# Side-chain swaps in a nanobody against RecX

This site on the regulatory protein RecX from Anaerococcus poses a mixed chemical problem. Aromatic and aliphatic side chains lie among polar groups and exposed backbone, so a binder has to cover greasy surface while replacing the hydrogen bonds that water would otherwise supply.

Target sequence: MIIENIEYSDKYNLIRLTISKERFYVDYDLYYENGFELEKEIDFPIYKKILANDEFNRAKNFALNKISFSQKSTYEIRQKLKDQKFSADVIEKIISYLDSYGFLDDEAYVKAYIRDKDEISSWSRGKIKYMLRQKHIDENLIEDNLCLISDEREAEKAGFFADKKVKNDYSYENRAKVFRHLAGKGFDIDIINQVLNERFS

Starting nanobody sequence: EVQLVESGGGLVQPGRSLTLSCAASGFTVSGQLVGWYRQAPGKQRELVAAIRNRGIHYADSVKGRFTISRDNAKNSIYLQMNSLRPEDTALYYCAALLEGEFAVLYWGQGTQVTVSS

Backbone model:
């Protein structure tokens, strides 16, 4: 394999190599460390370094275009990189790069998610917790922010759903039906009992 | 040519306010990820605040005290710093992520902010 073309990209601080009619983007360190020049024969170990550096640069560019502060978690960015078939090693290097520049903020993501699901969707703490766990958010981060939703707010949400389900039927049979409905929405048993005792007393 | 020029740094007393400005040229700030970083002596550069479209991010250490804003007509970015503390002392850099064939992170030269009695 030989280097067929070399193009210097000042704007991107990268060097474009053409090898076997394919283009590869490498950083200056790799370029100068290996003395790349036109018509230089590239052995397989050097070619693998070129492939890895090109993959890193392409993955970095893709990831930078996906930054959307508080709208995407670290897990979601990782999954988007996986969907593009970038290697696991490169993906983790990109995640470290983004983190070092402050582009990853899972706490802002969690706070926005909890506020939206509590205030707009009326989800229980339990449902919010389950869904955040499916997004591979750090457990301490989830718990530190969910505890800010008061039991009073939980009872308000549970009461809203209970009132719609009760439909003016206060039988013991219907109490059990409403209990299962609220449990299915992820409300804590203590909250459910409080809400039902207030209505079915 | 892409340039970012910071201004508004200086020496201020704790509890006071300061506004940093960044004039951008060679690109439009609208639609780009733009923001402020700072570097205190002996420390790594850290993100202070950033904005892209309607998304805004603040470091925990400055939330509620600092406000980032963008003026598209003046092609400029601002950082309003209220309730300044000695630990806010740093060299403040304007930064922009310009999208193209490859995304590139550009930096200004920095403006010094010193919070001291």
């Amino acid at each position: 394999m030989i280097i067929e073309n070399i193009e210097y990209s000042d704007k991107y601080n990268l060097i474009r190599l053409t090898i076997s009619k394919e283009r590869f983007y490498v950083d200056y360190d790799l370029y100068y460390e290996n003395g790349f020049e036109l018509e230089k024969e590239i052995d397989f170990p050097i070619y693998k370094k070129i492939l890895a550096n090109d993959e890193f640069n392409r993955a970095k560019n893709f990831a930078l275009n996906k930054i959307s502060f508080s709208q995407k978690s670290t897990y979601e960015i990782r999954q988007k990189l996986k969907d593009q078939k970038f290697s696991a090693d490169v993906i983790e290097k990109i995640i470290s790069y983004l983190d070092s520049y402050g582009f990853l903020d899972d706490e802002a993501y969690v706070k926005a998610y909890i506020r939206d699901k509590d205030e707009i969707s009326s989800w229980s703490r339990g449902k919010i917790k389950y869904m955040l766990r499916q997004k591979h958010i750090d457990e301490n981060l989830i718990e530190d922010n969910l505890c800010l939703i008061s039991d009073e707010r939980e009872a308000e949400k549970a009461g809203f759903f209970a009132d719609k389900k009760v439909k003016n039927d206060y039988s013991y049979e219907n109490r059990a039906k409403v209990f299962r409905h609220l449990a299915g929405k992820g409300f804590d048993i203590d909250i459910i009992n409080q809400v039902l005792n207030e209505r079915f007393s | 040519e892409v340039q970012l020029v910071e201004s508004g740094g200086g020496l201020v007393q704790p509890g006071r306010s300061l506004t940093l400005s960044c004039a951008a040229s060679g690109f439009t700030v609208s639609g780009q990820l733009v923001g402020w970083y700072r570097q205190a002596p002996g420390k790594q550069r850290e993100l202070v605040a950033a904005i892209r479209n309607r998304g805004i991010h603040y470091a925990d250490s400055v939330k509620g005290r600092f406000t980032i804003s963008r003026d598209n007509a003046k092609n400029s970015i601002y950082l309003q710093m209220n309730s300044l503390r000695p630990e806010d002392t740093a060299l403040y850099y304007c930064a922009a992520l310009l999208e193209g064939e490859f995304a590139v992170l550009y930096w200004g030269q920095g403006t010094q902010v010193t919070v001291s009695s």

All structures and outcomes here were predicted by computation, and none was measured. Numbering runs sequentially along each chain and follows no antibody scheme. Each variant was compared with the template, meaning the best design up to that point.

In the starting model, the nanobody's CDR3 lay against RecX Y12, L14, Y25 and the helix bearing N57, N61 and L64. CDR2 met the region around RecX F69, and framework residues covered RecX Y101 and G102.

## F102Y

Predicted binding deteriorated sharply after F102Y. In the template, this CDR3 phenylalanine nestled among RecX Y12, L14, Y25, N57 and N61. Tyrosine adds only a hydroxyl, which may have been costly to bury there, but the variant could not be placed reliably enough to tell.

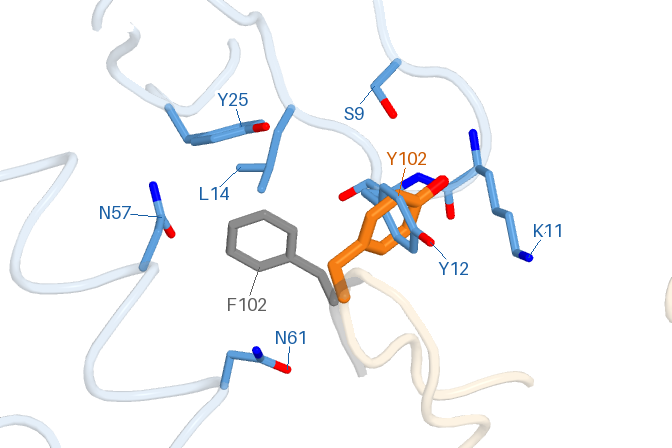
F102Y laid onto the template's pose near RecX Y12, L14, Y25 and N61, with the old side chain gray, the new one orange and target residues blue. The close-ups each come from a single predicted structure, whose polar contacts are dashed; the text goes by what most predictions agree on, which may be fewer bonds.

## R52Y

When R52Y was introduced into the template, computed binding was greatly weakened. R52, in CDR2, had hydrogen-bonded to the backbone of RecX I67. A rigid phenol probably could not reproduce arginine's flexible reach, although no dependable pose emerged to confirm this.

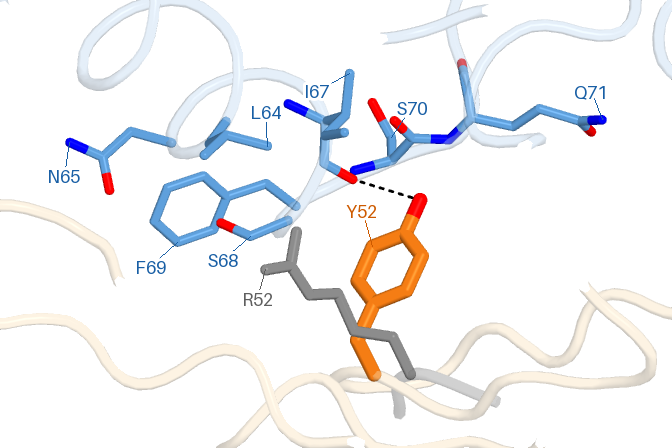
R52Y beside RecX I67, S68, F69 and S70.

## V104L+Y106F

Grafting V104L+Y106F onto the template loosened its predicted grip. In CDR3, V104 had rested on RecX Y12, while Y106 only grazed RecX K11. The variant's placement was uncertain, and the effects of the larger aliphatic group and the missing hydroxyl could not be separated.

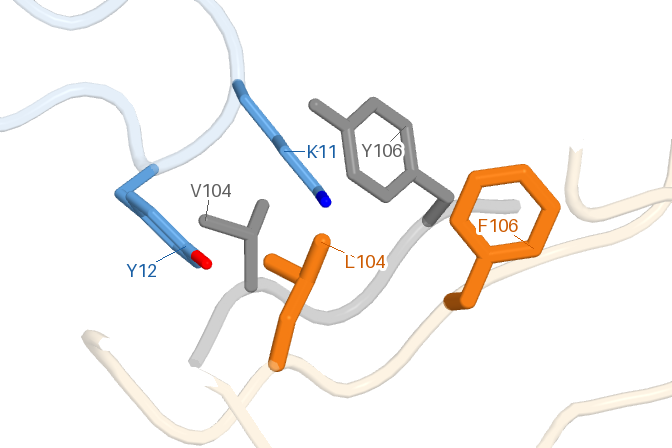
V104L+Y106F with RecX K11 and Y12.

## F102K

F102K was predicted to weaken binding severely. It replaced the ring lying against RecX Y12, L14 and Y25 with a flexible, charged chain, and no credible arrangement of the complex resulted. Lysine presumably offered too little flat surface and resisted losing its surrounding water.

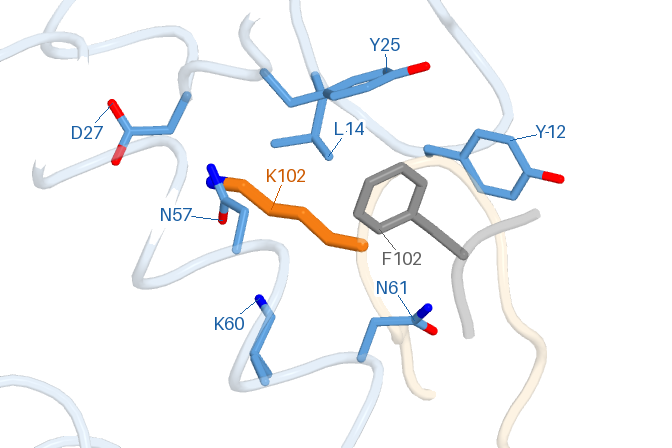
F102K laid onto the template's pose near RecX Y12, L14, Y25 and N61.

## F102R

Modelled binding also deteriorated greatly after F102R, which left the binder's position unresolved. Arginine has a flat end group that can stack on rings such as RecX Y12 and Y25, but its charge seemed no more welcome than lysine's. The starting design remained the template.

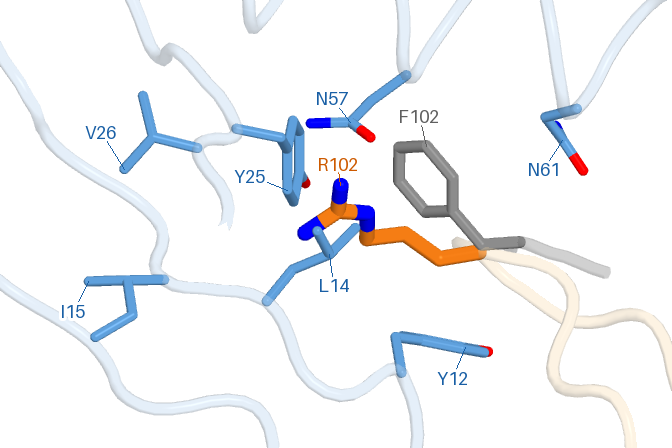
F102R laid onto the template's pose near RecX Y12, L14, Y25 and N57.

## A50F

With A50F in the template, predicted binding improved. The small CDR2 alanine had touched RecX F69, whereas the new ring packed against RecX F103.

Nearby contacts changed too. Binder R52 settled against RecX S70 and Q71, and binder E99 gained a hydrogen bond to RecX S68. Binder L33 and H57 left RecX F69, and H57 also lost its hydrogen bond to RecX D105. The benefit may therefore have come from both aromatic packing and local resettling. A50F was carried forward.

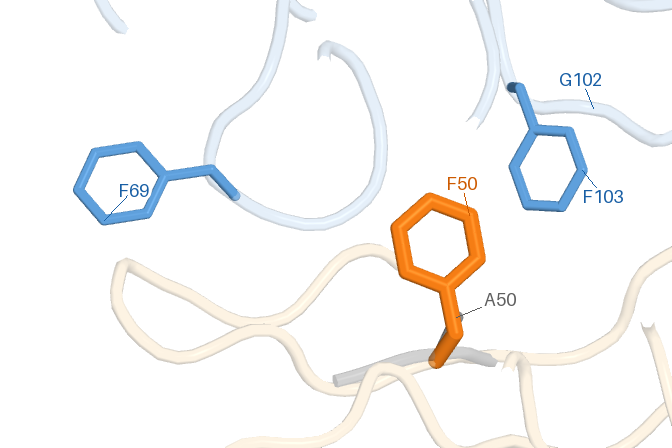
A50F with RecX F69, G102 and F103.

## N53R+F102W

Adding N53R+F102W tightened the template's predicted grip. In CDR2, N53 had scarcely reached RecX F69, but the longer arginine lay against it. In CDR3, tryptophan kept phenylalanine's contacts with RecX Y12, L14, Y25 and N61 and extended to N57 and R58. Binder E101 gave up its salt bridge to RecX R16 and its hydrogen bond to RecX Y25.

The broader ring plausibly filled its site better, though this comparison alone could not divide the credit. Both swaps entered the template.

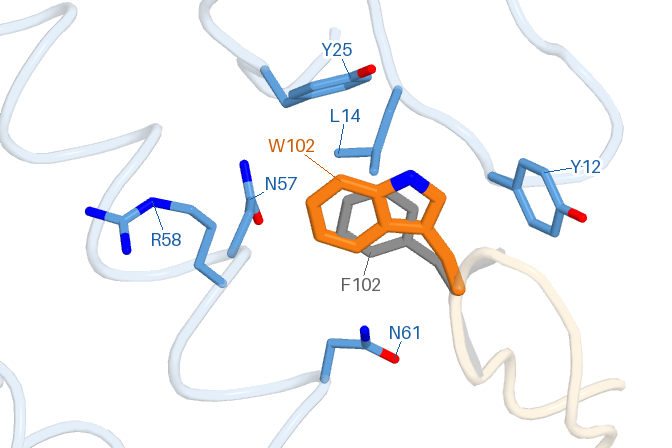
F102W among RecX Y12, L14, Y25, N57, R58 and N61.

## V104P

In the computational screen, V104P was predicted to weaken binding greatly. Valine had leaned on RecX Y12, but proline found no stable contact, and the nanobody adopted a different pose. Proline restricts the backbone and removes an amide hydrogen, so it may have distorted CDR3.

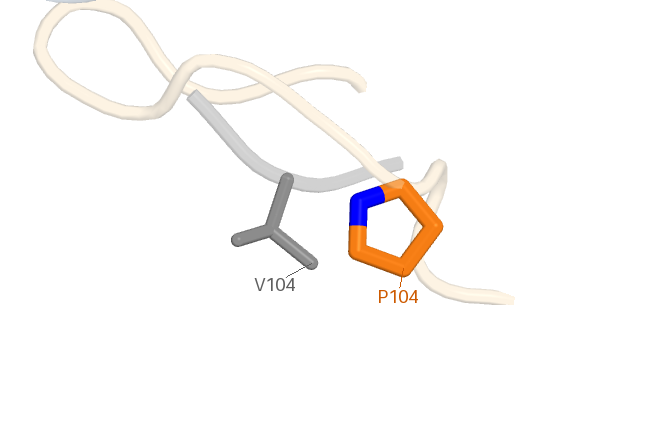
V104P, with the old binder laid onto the new pose and no RecX residue close enough to draw.

## Y106Q

Predicted binding remained comparable after Y106Q. The tyrosine had only brushed RecX K11, and glutamine had no lasting partner, suggesting that this CDR3 side chain contributed little directly to the interface. The template kept Y106.

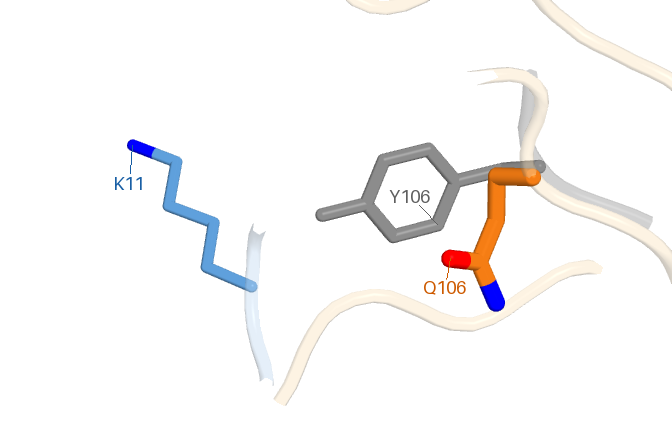
Y106Q near RecX K11.

## W102P

When W102P was introduced, modelled binding became far weaker. Proline still touched RecX Y12 and N61 but no longer reached L14, Y25, N57 or R58. Binder E101 also came off RecX Y12, and binder R54 lost its packing and backbone hydrogen bond with RecX F69. New contacts from binder E99 to RecX S68 and from binder G100 to RecX N65 apparently could not replace the large ring.

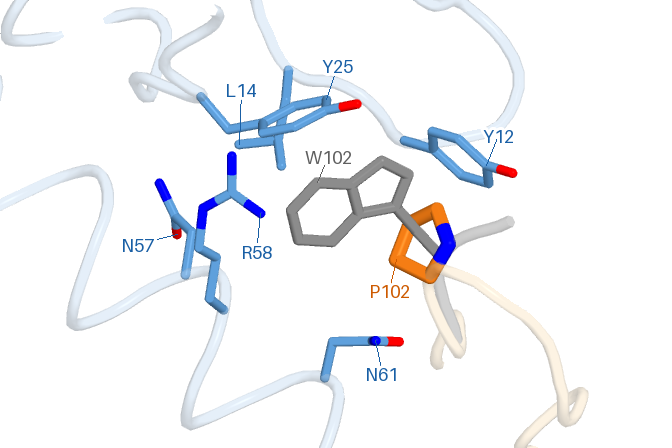
W102P with RecX Y12, L14, Y25 and N61.

## R52E

Grafting R52E onto the template greatly loosened its computed grip. By now R52 hydrogen-bonded to the backbones of RecX I67 and F103 and lay along F69, S70 and Q71. Glutamate merely skimmed the last two. Its carboxylate cannot donate hydrogen bonds to backbone carbonyls, a likely reason for the loss. Binder F50 and R54 also parted from RecX F103 and F69, respectively.

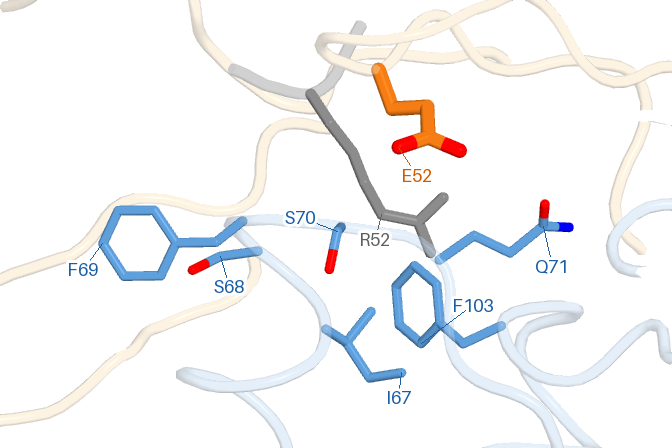
R52E with RecX I67, F69, S70, Q71 and F103.

## R54K+L97Y

R54K+L97Y was predicted to weaken binding. The CDR2 lysine preserved arginine's packing and backbone hydrogen bond with RecX F69. The CDR3 tyrosine kept leucine's contacts with RecX L64 and S68 and added a hydrogen bond to N65. These contacts did not explain the decline, and neither swap was tested alone.

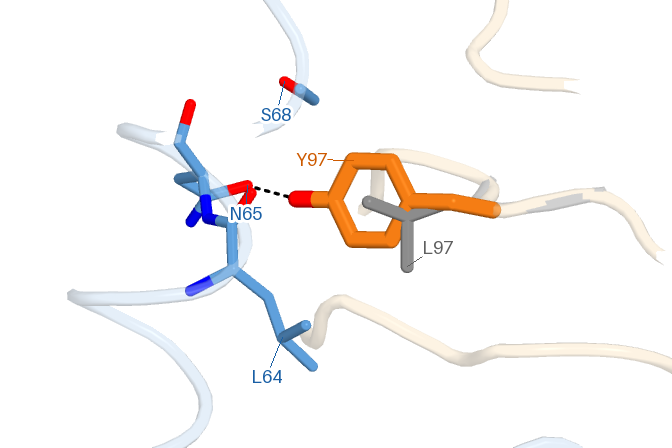
L97Y with RecX L64, N65 and S68.

## R52S

Computed binding deteriorated after R52S. Serine kept none of arginine's contacts, presumably being too short to reach the backbones of RecX I67 and F103. Binder L33 also left RecX S68, and binder R54 lost its backbone bond to RecX F69. The penalty was milder than with glutamate, perhaps because serine brought no negative charge.

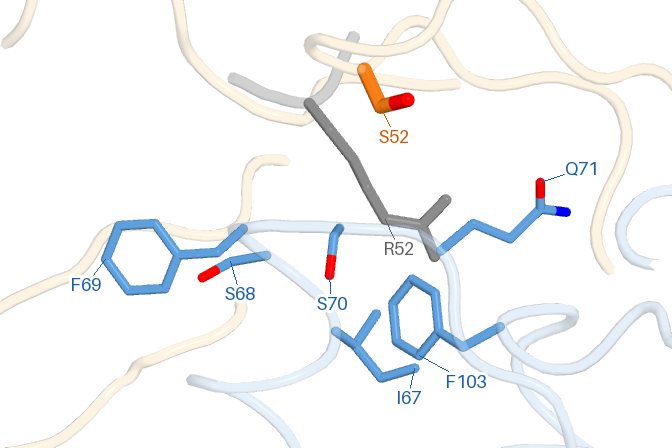
R52S with RecX I67, F69, S70, Q71 and F103.

## W102F

When W102F restored the original phenylalanine, predicted binding was greatly weakened. The pose shifted, and the ring left the site around RecX Y12 and Y25 for Y109, A112 and Y113. Because binder R53 stayed in place, this variant isolated the value of tryptophan in this template. The contacts did not reveal why phenylalanine now abandoned a site it had occupied earlier.

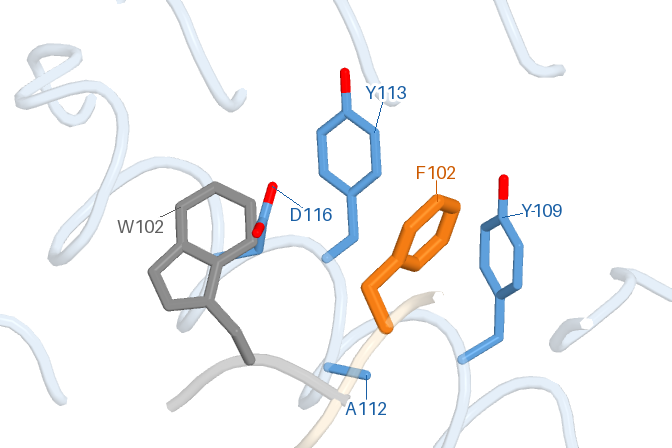
W102F near RecX Y109, A112 and Y113, with the old binder laid onto the new pose.

## R52N+W102P

Adding R52N+W102P loosened the template's modelled grip severely. Asparagine retained a hydrogen bond to the backbone of RecX I67 and lay against S68, F69 and S70, but lost arginine's links to F103 and Q71. Proline covered only RecX Y12 and L14. W102P alone had already been very costly, so asparagine's own effect remained unclear.

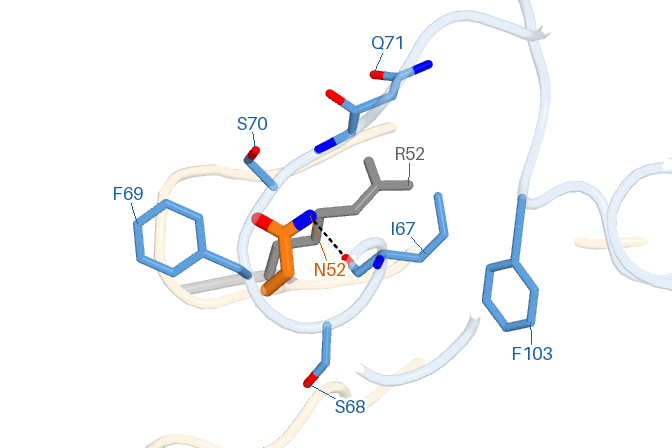
R52N with RecX I67, S68, F69, S70 and F103.

## R52Y+W102A

R52Y+W102A was predicted to weaken binding greatly. The nanobody sat differently, with its new tyrosine against RecX F103 and its alanine making no persistent contact. Arginine's backbone hydrogen bonds and tryptophan's broad packing vanished together, which probably deprived both loops of their anchors.

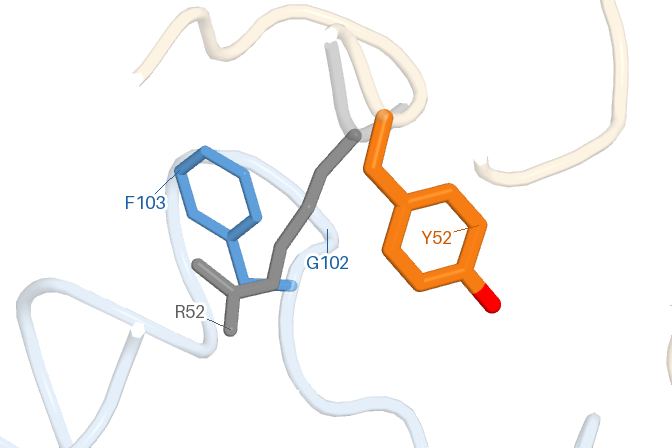
R52Y near RecX G102 and F103, with the old binder laid onto the new pose.

## E99L

Predicted binding improved after E99L. This CDR3 glutamate had hydrogen-bonded to RecX S68, whereas leucine packed against both N65 and S68. Binder L97 lost touch with RecX S68, as did binder L105 with RecX F103. Leucine may have covered this uncharged polar patch without the cost of stripping water from a carboxylate. The swap was kept.

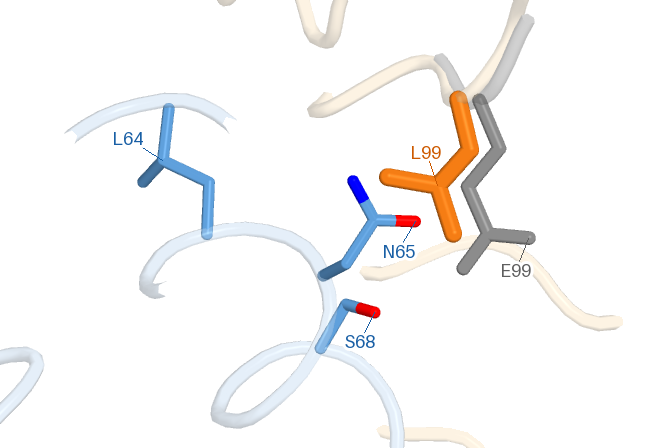
E99L with RecX L64, N65 and S68.

## The resulting design

The best design carried A50F+N53R+E99L+F102W. It was predicted to bind far better than the start, with moderate confidence in the modelled interface.

Final sequence: EVQLVESGGGLVQPGRSLTLSCAASGFTVSGQLVGWYRQAPGKQRELVAFIRRRGIHYADSVKGRFTISRDNAKNSIYLQMNSLRPEDTALYYCAALLLGEWAVLYWGQGTQVTVSS

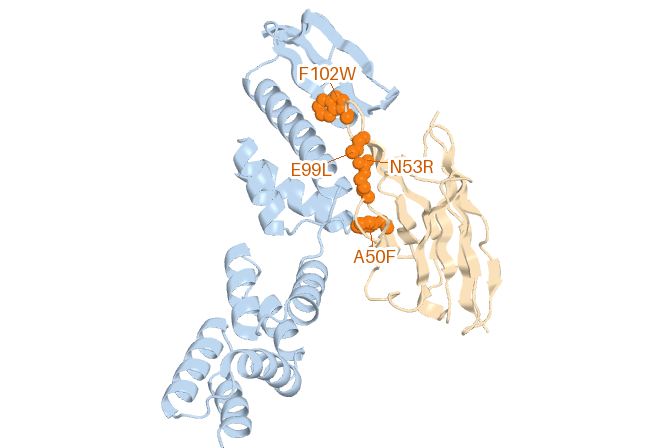
The whole final complex, with RecX pale blue, the nanobody pale orange and the side chains that differ from the start as orange spheres.

## What RecX wants from a binder

The predictions favored two anchors. Binder position 102 did best with tryptophan, a broad aromatic spanning RecX Y12, L14, Y25 and the neighboring helix. Binder position 52 did best with arginine, a long hydrogen-bond donor reaching the backbones of RecX I67 and F103.

Around these anchors, the models favored phenylalanine at binder position 50 against RecX F103, and leucine at binder position 99 against RecX N65 and S68. Binder R53 fitted against RecX F69, though its separate benefit was not established. Binder Y37, L105 and W107 covered RecX Y101 but were never varied.

The predictions argued against charged residues or smaller rings at binder position 102, against glutamate, serine or tyrosine at 52, and against proline at 102 or 104. They also cautioned against judging a swap by its hydrogen bonds alone: R54K+L97Y gained one and fared worse, while E99L gave one up and fared better.